Substitutions in a nanobody against an MmcQ/YjbR family protein

The target is an MmcQ/YjbR family DNA-binding protein from Alteromonadaceae, possibly a single domain of it: MNFEHFIQPFITSEELALSTMMGTSCLRFKGEFVSMYFAKEESLIVKLSPNRVNELIENGEGYEFNYTKKRFKEWVLIPLDFEESFGGYVDEAIDYAKLKVD

The starting nanobody, numbered sequentially like the target, is: DVQLVESGGGLVQPGGSLRLSCAASESSFSRYSMAWYRQGPGEQRELVAVIRSDGGTWYADSVKGRFTISRDNAKNMVYLLMSNLRPEDTAVYYCNRLFSGPWGQGTQVTVSS

In silico complex, binder last:
């Protein structure tokens, strides 16, 4: 998946920007991390509230991000199998980022 | 589950204008980025314009300055105002949530003298 190409239509204001996280392309809102593609697991990462992350995991729509000693409670992996839902999850993540920077 | 109905297509002369409408029936429409796509004869479907829930917009280079996307969240409507139409704008136009399926029947726009 080409994340930079996929994410371009979401860059609808100067507050949304392509950036990097540890050398990987990501979307940020006013510097707050929104989303990136995690190629190792063929999944989209979106940053959402811990409650929303847990809901998606319980519904079978996502997995926890668990690739460090510490679980990232605000990150959820959405498998490429759910690619038709990626746009909606990016919209949710942008909205969450707006709340965080306010 | 969302049902989307496109309308407003037709036959128009080059340089003319049309306004397409998209009615959503059942979802939290206001939370989603909405998009217009088009598919010309023998071509792949392409993204034309996007409008985010907050009103931010994005346009494909081929239509910038000629097309305007708008939305009315109270009525669950998305619009595409197409101006200065050209023969290459001839296509079936589809409305959907950004990067979502399945697709409806669309609305045909034909630009011809």
């Amino acid at each position: 998946m080409n994340f930079e190409h996929f994410i371009q239509p979401f860059i609808t204001s100067e507050e949304l920007a392509l950036s990097t996280m540890m050398g990987t392309s990501c979307l940020r809102f006013k510097g707050e991390f929104v989303s990136m593609y995690f190629a190792k697991e063929e999944s989209l990462i979106v940053k959402l509230s811990p409650n929303r992350v847990n809901e998606l995991i319980e519904n079978g729509e996502g997995y926890e991000f668990n690739y460090t000693k510490k679980r990232f409670k605000e990150w959820v992996l959405i498998p490429l199998d759910f690619e038709e839902s990626f746009g909606g999850y990016v919209d949710e993540a942008i909205d969450y980022a707006k709340l965080k920077v306010d | 589950d969302v049902q989307l109905v496109e309308s407003g297509g037709g036959l128009v002369q080059p340089g003319g204008s049309l306004r397409l409408s998209c009615a959503a029936s059942e979802s939290s429409f206001s939370r989603y980025s909405m998009a217009w796509y088009r598919q010309g004869p023998g071509e792949q479907r392409e993204l034309v314009a996007v409008i985010r829930s907050d009103g931010g917009t994005w346009y494909a280079d081929s239509v910038k300055g000629r097309f305007t996307i708008s939305r009315d969240n109270a009525k669950n409507m998305v619009y595409l105002l197409m101006s200065n139409l050209r023969p290459e704008d001839t296509a079936v136009y589809y409305c959907n949530r950004l990067f979502s399926g399945p697709w409806g029947q669309g609305t045909q726009v034909t630009v011809s003298s």

Nothing here was measured: the structures and outcomes all come from a predictive model.

What happens when the starting design, our first incumbent, takes Y32H, V50I and F99Y? Predicted stability stays about the same. In CDR1, H32 only grazes the target's D91, as the tyrosine did. In CDR2, the larger I50 reaches the target's P9. In CDR3, Y99 gains a hydrogen bond to the backbone of the target's F6, but it and the binder's L98 lose contact with P9. Gains and losses may cancel, and the incumbent stays.

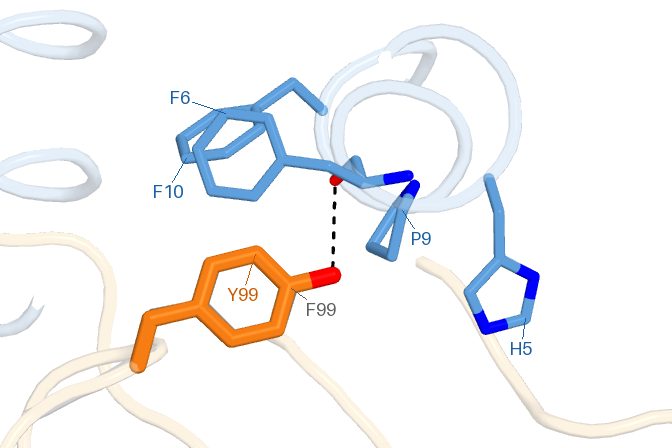
F99Y beside target residues H5, F6, P9 and F10, with the old side chain gray, the new one orange and the target blue. Here and below, any dashes link polar atoms that lie close in one sampled model; a bond that most other predictions lack is treated as absent in the text.

How does the binder fare with R52M and L98V? The pair is predicted to destabilize the complex greatly, leaving no reliable binding mode. R52, in CDR2, forms salt bridges with the target's D91 and D95 and lies against T12 and I94, while L98 covers the target's P9 and F10. Methionine has no charge and valine has less reach, so either could be responsible.

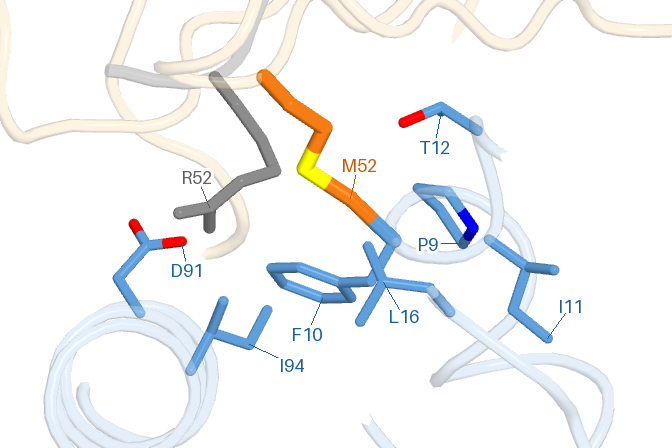
R52M with nearby target residues, including T12, D91 and I94.

What about R31F and S33R in CDR1, with S53R in CDR2? Strong destabilization is predicted, and the model cannot place the binder with confidence. R31 and S53 only skim the target's D91 and D95, respectively, but S33 hydrogen-bonds to D91 through both backbone and side chain. Arginine might seem a natural partner for aspartate, yet it may be too long for a site where serine already reaches.

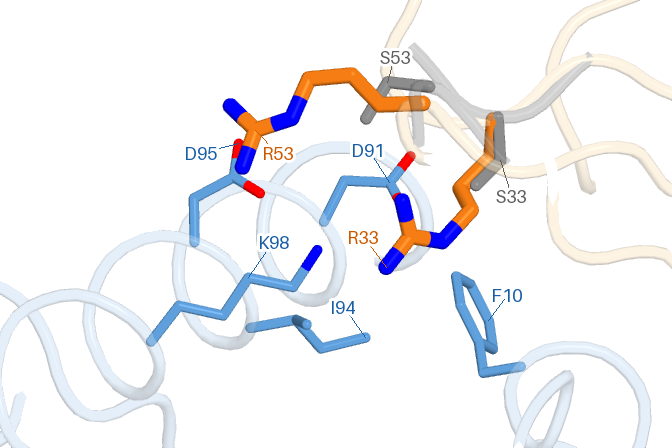
S33R and S53R laid onto the earlier design's pose, near target residues D91, I94, D95 and K98.

Where do R31Y, G56D and F99S lead? They are predicted to destabilize the complex severely, with no dependable pose. R31 and the CDR2 residue G56 make only marginal contact, whereas F99 rests on the target's F6, P9 and F10. Removing its ring from that hydrophobic patch is a plausible cause, though the other substitutions may contribute.

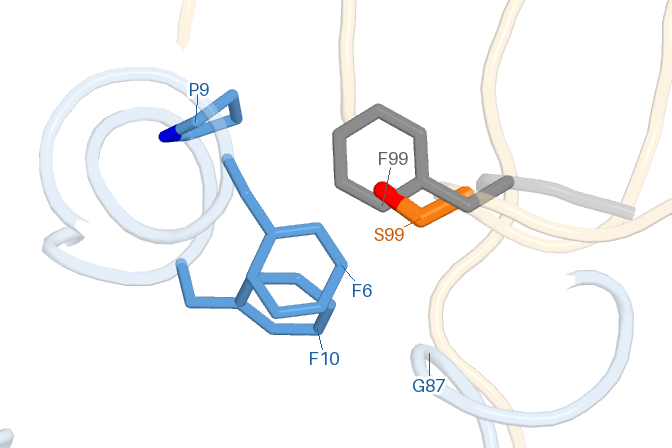
F99S beside target residues F6, P9, F10 and G87.

What does S33N do on its own? It is predicted to destabilize the complex sharply, and no convincing arrangement remains. Asparagine can form hydrogen bonds, but it is bulkier than serine and holds its polar atoms farther out. The pairing with the target's D91 therefore seems to depend on serine's particular geometry.

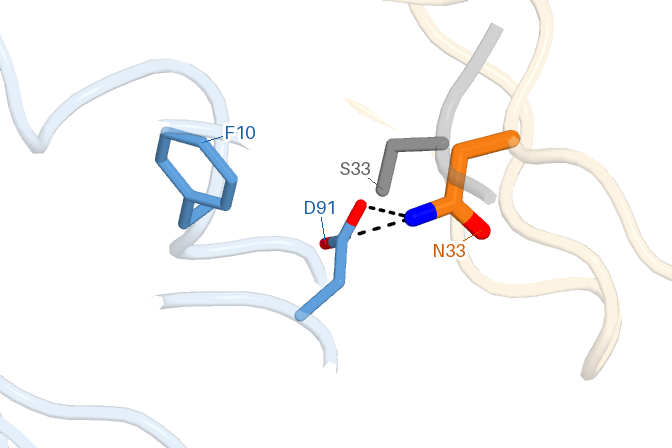
S33N beside target residues F10 and D91.

And if the substitutions are S33G and L98E? A large loss of stability is predicted, with the binder's position left uncertain. Glycine removes the hydroxyl that bonds to the target's D91, and glutamate brings a charge to where leucine meets the target's nonpolar P9 and F10. Both look costly, but their effects cannot be separated.

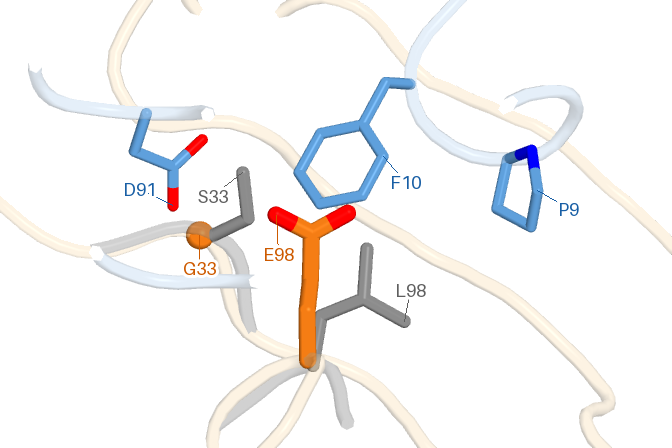
L98E and S33G laid onto the earlier design's pose, near target residues P9, F10 and D91.

How does CDR3 respond to S100F and G101S? Together they are predicted to stabilize the complex greatly, and this variant becomes the incumbent. F100 merely brushes the target's E84, as serine did. S101, however, hydrogen-bonds to E84, which glycine hardly reached. That bond is the visible gain, although the substitutions arrive together and could also affect the loop's shape.

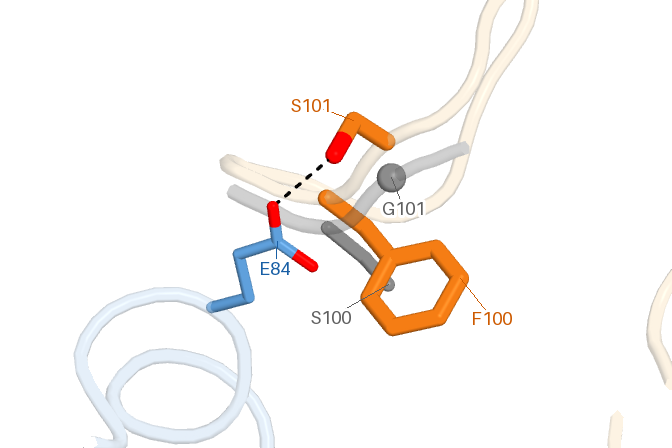
G101S and S100F beside the target's E84.

What comes of T57R in CDR2 together with F100S? This variant is predicted to destabilize the complex and is set aside. T57 lightly touches the target's I11 and T12, and arginine keeps only the touch on T12. Position 100 stays at the fringe of the target's E84. Such faint contacts do not explain the loss.

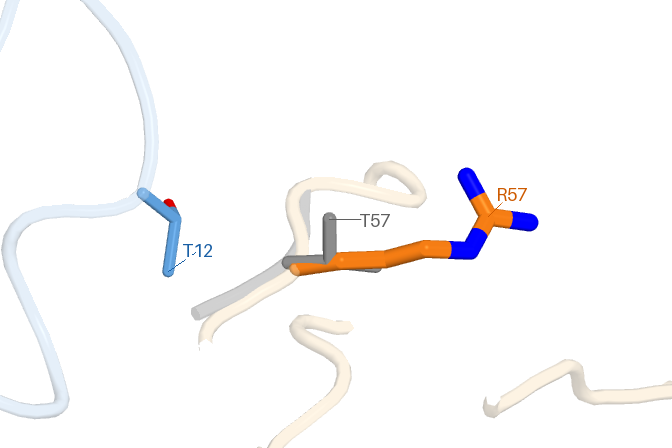
T57R beside the target's T12.

Suppose CDR3 takes R97L, L98E and F100Y instead? The prediction is a far less stable complex with no trustworthy pose. R97 and F100 only graze the target's G88 and E84, respectively, while L98 sits on its P9 and F10. This is another setback involving L98E, consistent with a charge being unwelcome there, though the substitution is again in company.

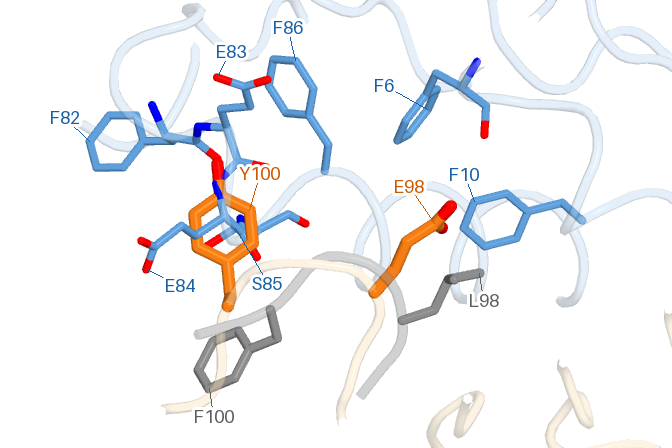
L98E and F100Y laid onto the earlier design's pose, near target residues including F6, F10, E83 and E84.

What is the effect of R52Y, G56Q and F100R? They are predicted to destabilize the complex heavily, and the model finds no clear way to dock the binder. G56 and F100 have little contact to lose. Tyrosine at 52 offers bulk but cannot reproduce arginine's salt bridges with the target's D91 and D95, making it a likely contributor.

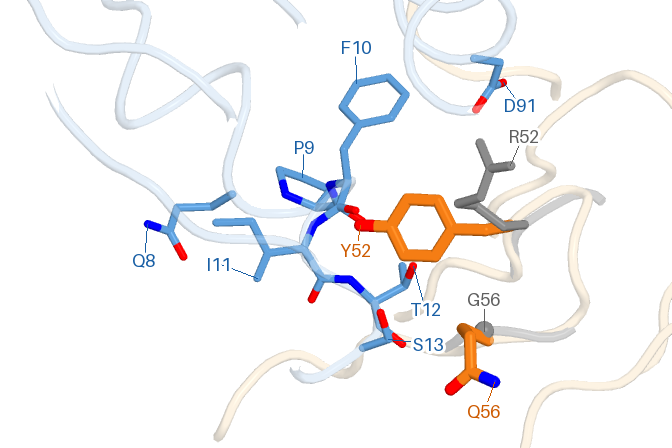
R52Y and G56Q laid onto the earlier design's pose, near target residues including P9, T12, S13 and D91.

How do Y32N, S33G and R52H compare with the incumbent? Predicted stability falls steeply, and the pose is unresolved. Y32 is peripheral here, but S33 and R52 both hold the target's D91. Glycine lacks the hydroxyl, and histidine is shorter than arginine and usually uncharged, so the variant probably undermines that polar anchor from both positions.

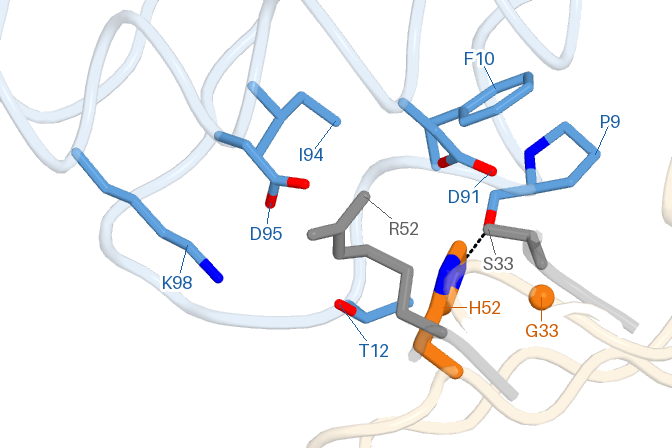
R52H and S33G near target residues including T12, D91, I94 and D95.

What happens with T57R, F99Y and F100S together? The combination is predicted to stabilize the complex and becomes the incumbent. R57 and S100 remain marginal to the interface. Y99 gives up the target's P9 but keeps its ring against F6 and F10 and hydrogen-bonds to the F6 backbone. Since T57R and F100S alone lost ground on the same background, F99Y earns the credit, probably through that bond. It brought no net gain in the first variant, so context seems to matter.

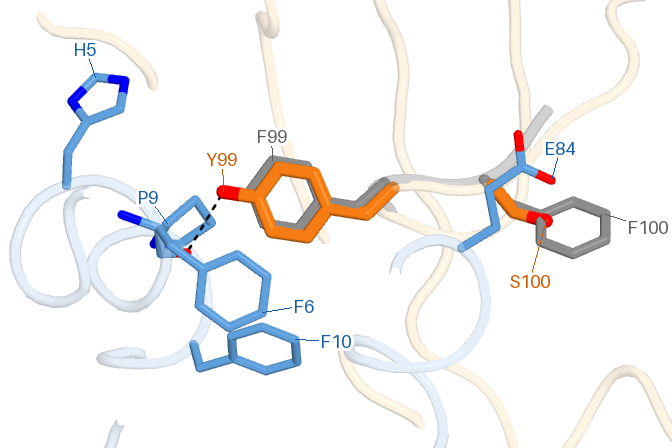
F99Y and F100S near target residues H5, F6, P9, F10 and E84.

What does Y99E do at this site? It is predicted to destabilize the complex greatly. Glutamate still lies against the target's F6 and F10, but the hydrogen bond to the F6 backbone disappears. An ionized carboxylate cannot donate that bond, and it is probably a poor substitute for a ring among aromatic neighbors.

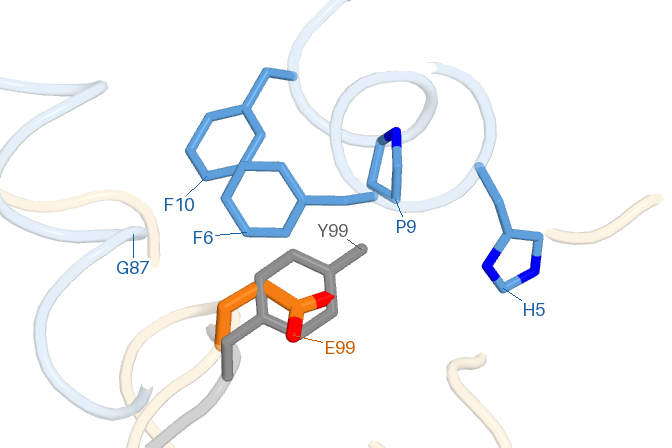
Y99E beside target residues H5, F6, P9, F10 and G87.

What follows from W58F in CDR2 and S101R in CDR3? The predicted stability is essentially unchanged, so the incumbent stays. F58 retains tryptophan's contact with the target's P9 and also meets Q8. R101 lies along the target's E84 and replaces serine's hydrogen bond with a salt bridge. Each new side chain appears able to do its predecessor's job, although opposing effects could be hidden.

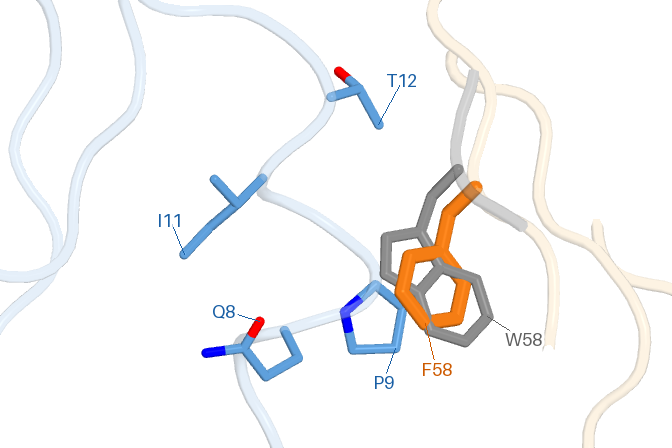
W58F beside target residues Q8, P9, I11 and T12.

How does R97Q, at the base of CDR3, affect matters? This substitution is predicted to stabilize the complex and is carried forward. In the incumbent, R97 has no consistent contact with the target, and glutamine only brushes the target's G88. So light a touch hardly explains the gain, which may instead reflect how the loop is supported.

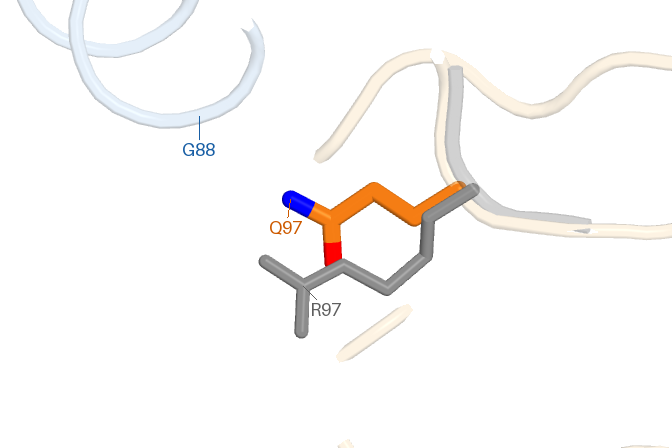
R97Q beside the target's G88.

And Q97N, which shortens that side chain by a carbon? The model predicts that it destabilizes the complex, so glutamine stays. Asparagine keeps the amide but loses the faint contact with the target's G88. With both the longer arginine and the shorter asparagine doing less well, glutamine may offer a suitable combination of reach and neutrality.

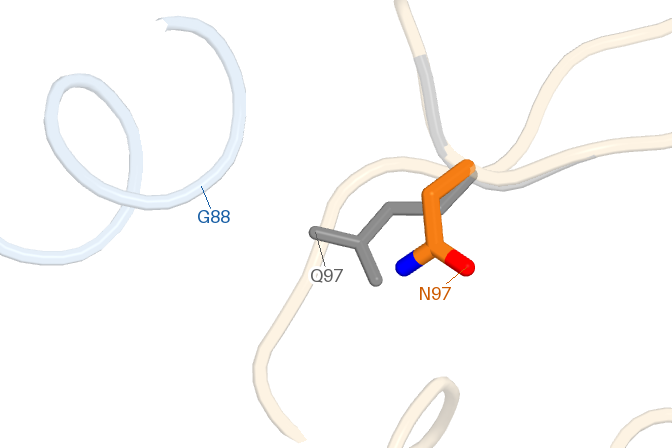
Q97N beside the target's G88.

What do Y32L, G56K and S100T bring? They are predicted to destabilize the complex by a wide margin. K56 gains contact with the target's S13 and a salt bridge to E15, while T100 remains at the edge of E84. However, Y32 now rests on the target's G88 in the incumbent, and leucine loses that contact, only skimming D91. The missing ring or the loss of glycine's flexibility could be responsible. A new salt bridge is evidently no guarantee of improvement.

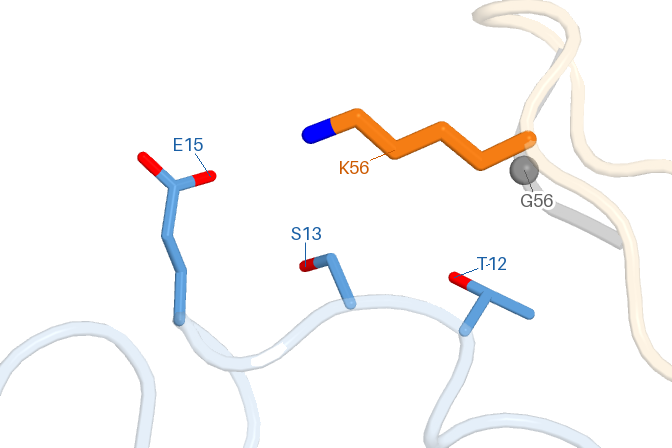
G56K beside target residues T12, S13 and E15.

The best design overall carries T57R, R97Q, F99Y and G101S, with position 100 back at its original serine. It has a confidently modelled interface and is predicted to form a far more stable complex than the starting design.

Its sequence is: DVQLVESGGGLVQPGGSLRLSCAASESSFSRYSMAWYRQGPGEQRELVAVIRSDGGRWYADSVKGRFTISRDNAKNMVYLLMSNLRPEDTAVYYCNQLYSSPWGQGTQVTVSS

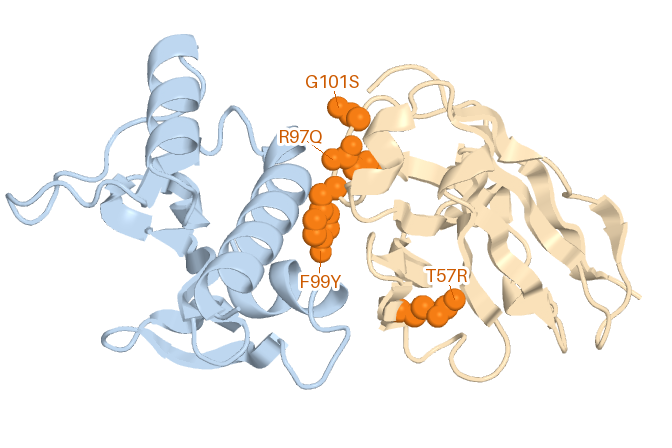
The whole final complex, with the target pale blue, the binder pale orange and side chains that differ from the start as orange spheres.

The predictions favor a binder that covers the target's helical patch of F6, P9 and F10 with hydrophobic side chains. The binder's L47, V50 and W58 gather around P9, L98 spans P9 and F10, and Y99 adds a ring with a hydroxyl that reaches the F6 backbone. Phenylalanine appears tolerable at 58.

On the polar side, the predictions favor the binder's small S33 against the target's D91, the long, positive R52 bridging D91 and D95, and D54 paired with the target's K98. Near the target's G88 they favor keeping Y32 and using glutamine at 97, while serine or arginine at 101 can engage the target's E84.

They argue against acidic or small side chains at binder positions 98 and 99, and against replacing S33 or R52, though only S33N and Y99E show such costs in isolation. Extra contacts at the rim are best pursued with the hydrophobic patch and the D91 anchor left intact.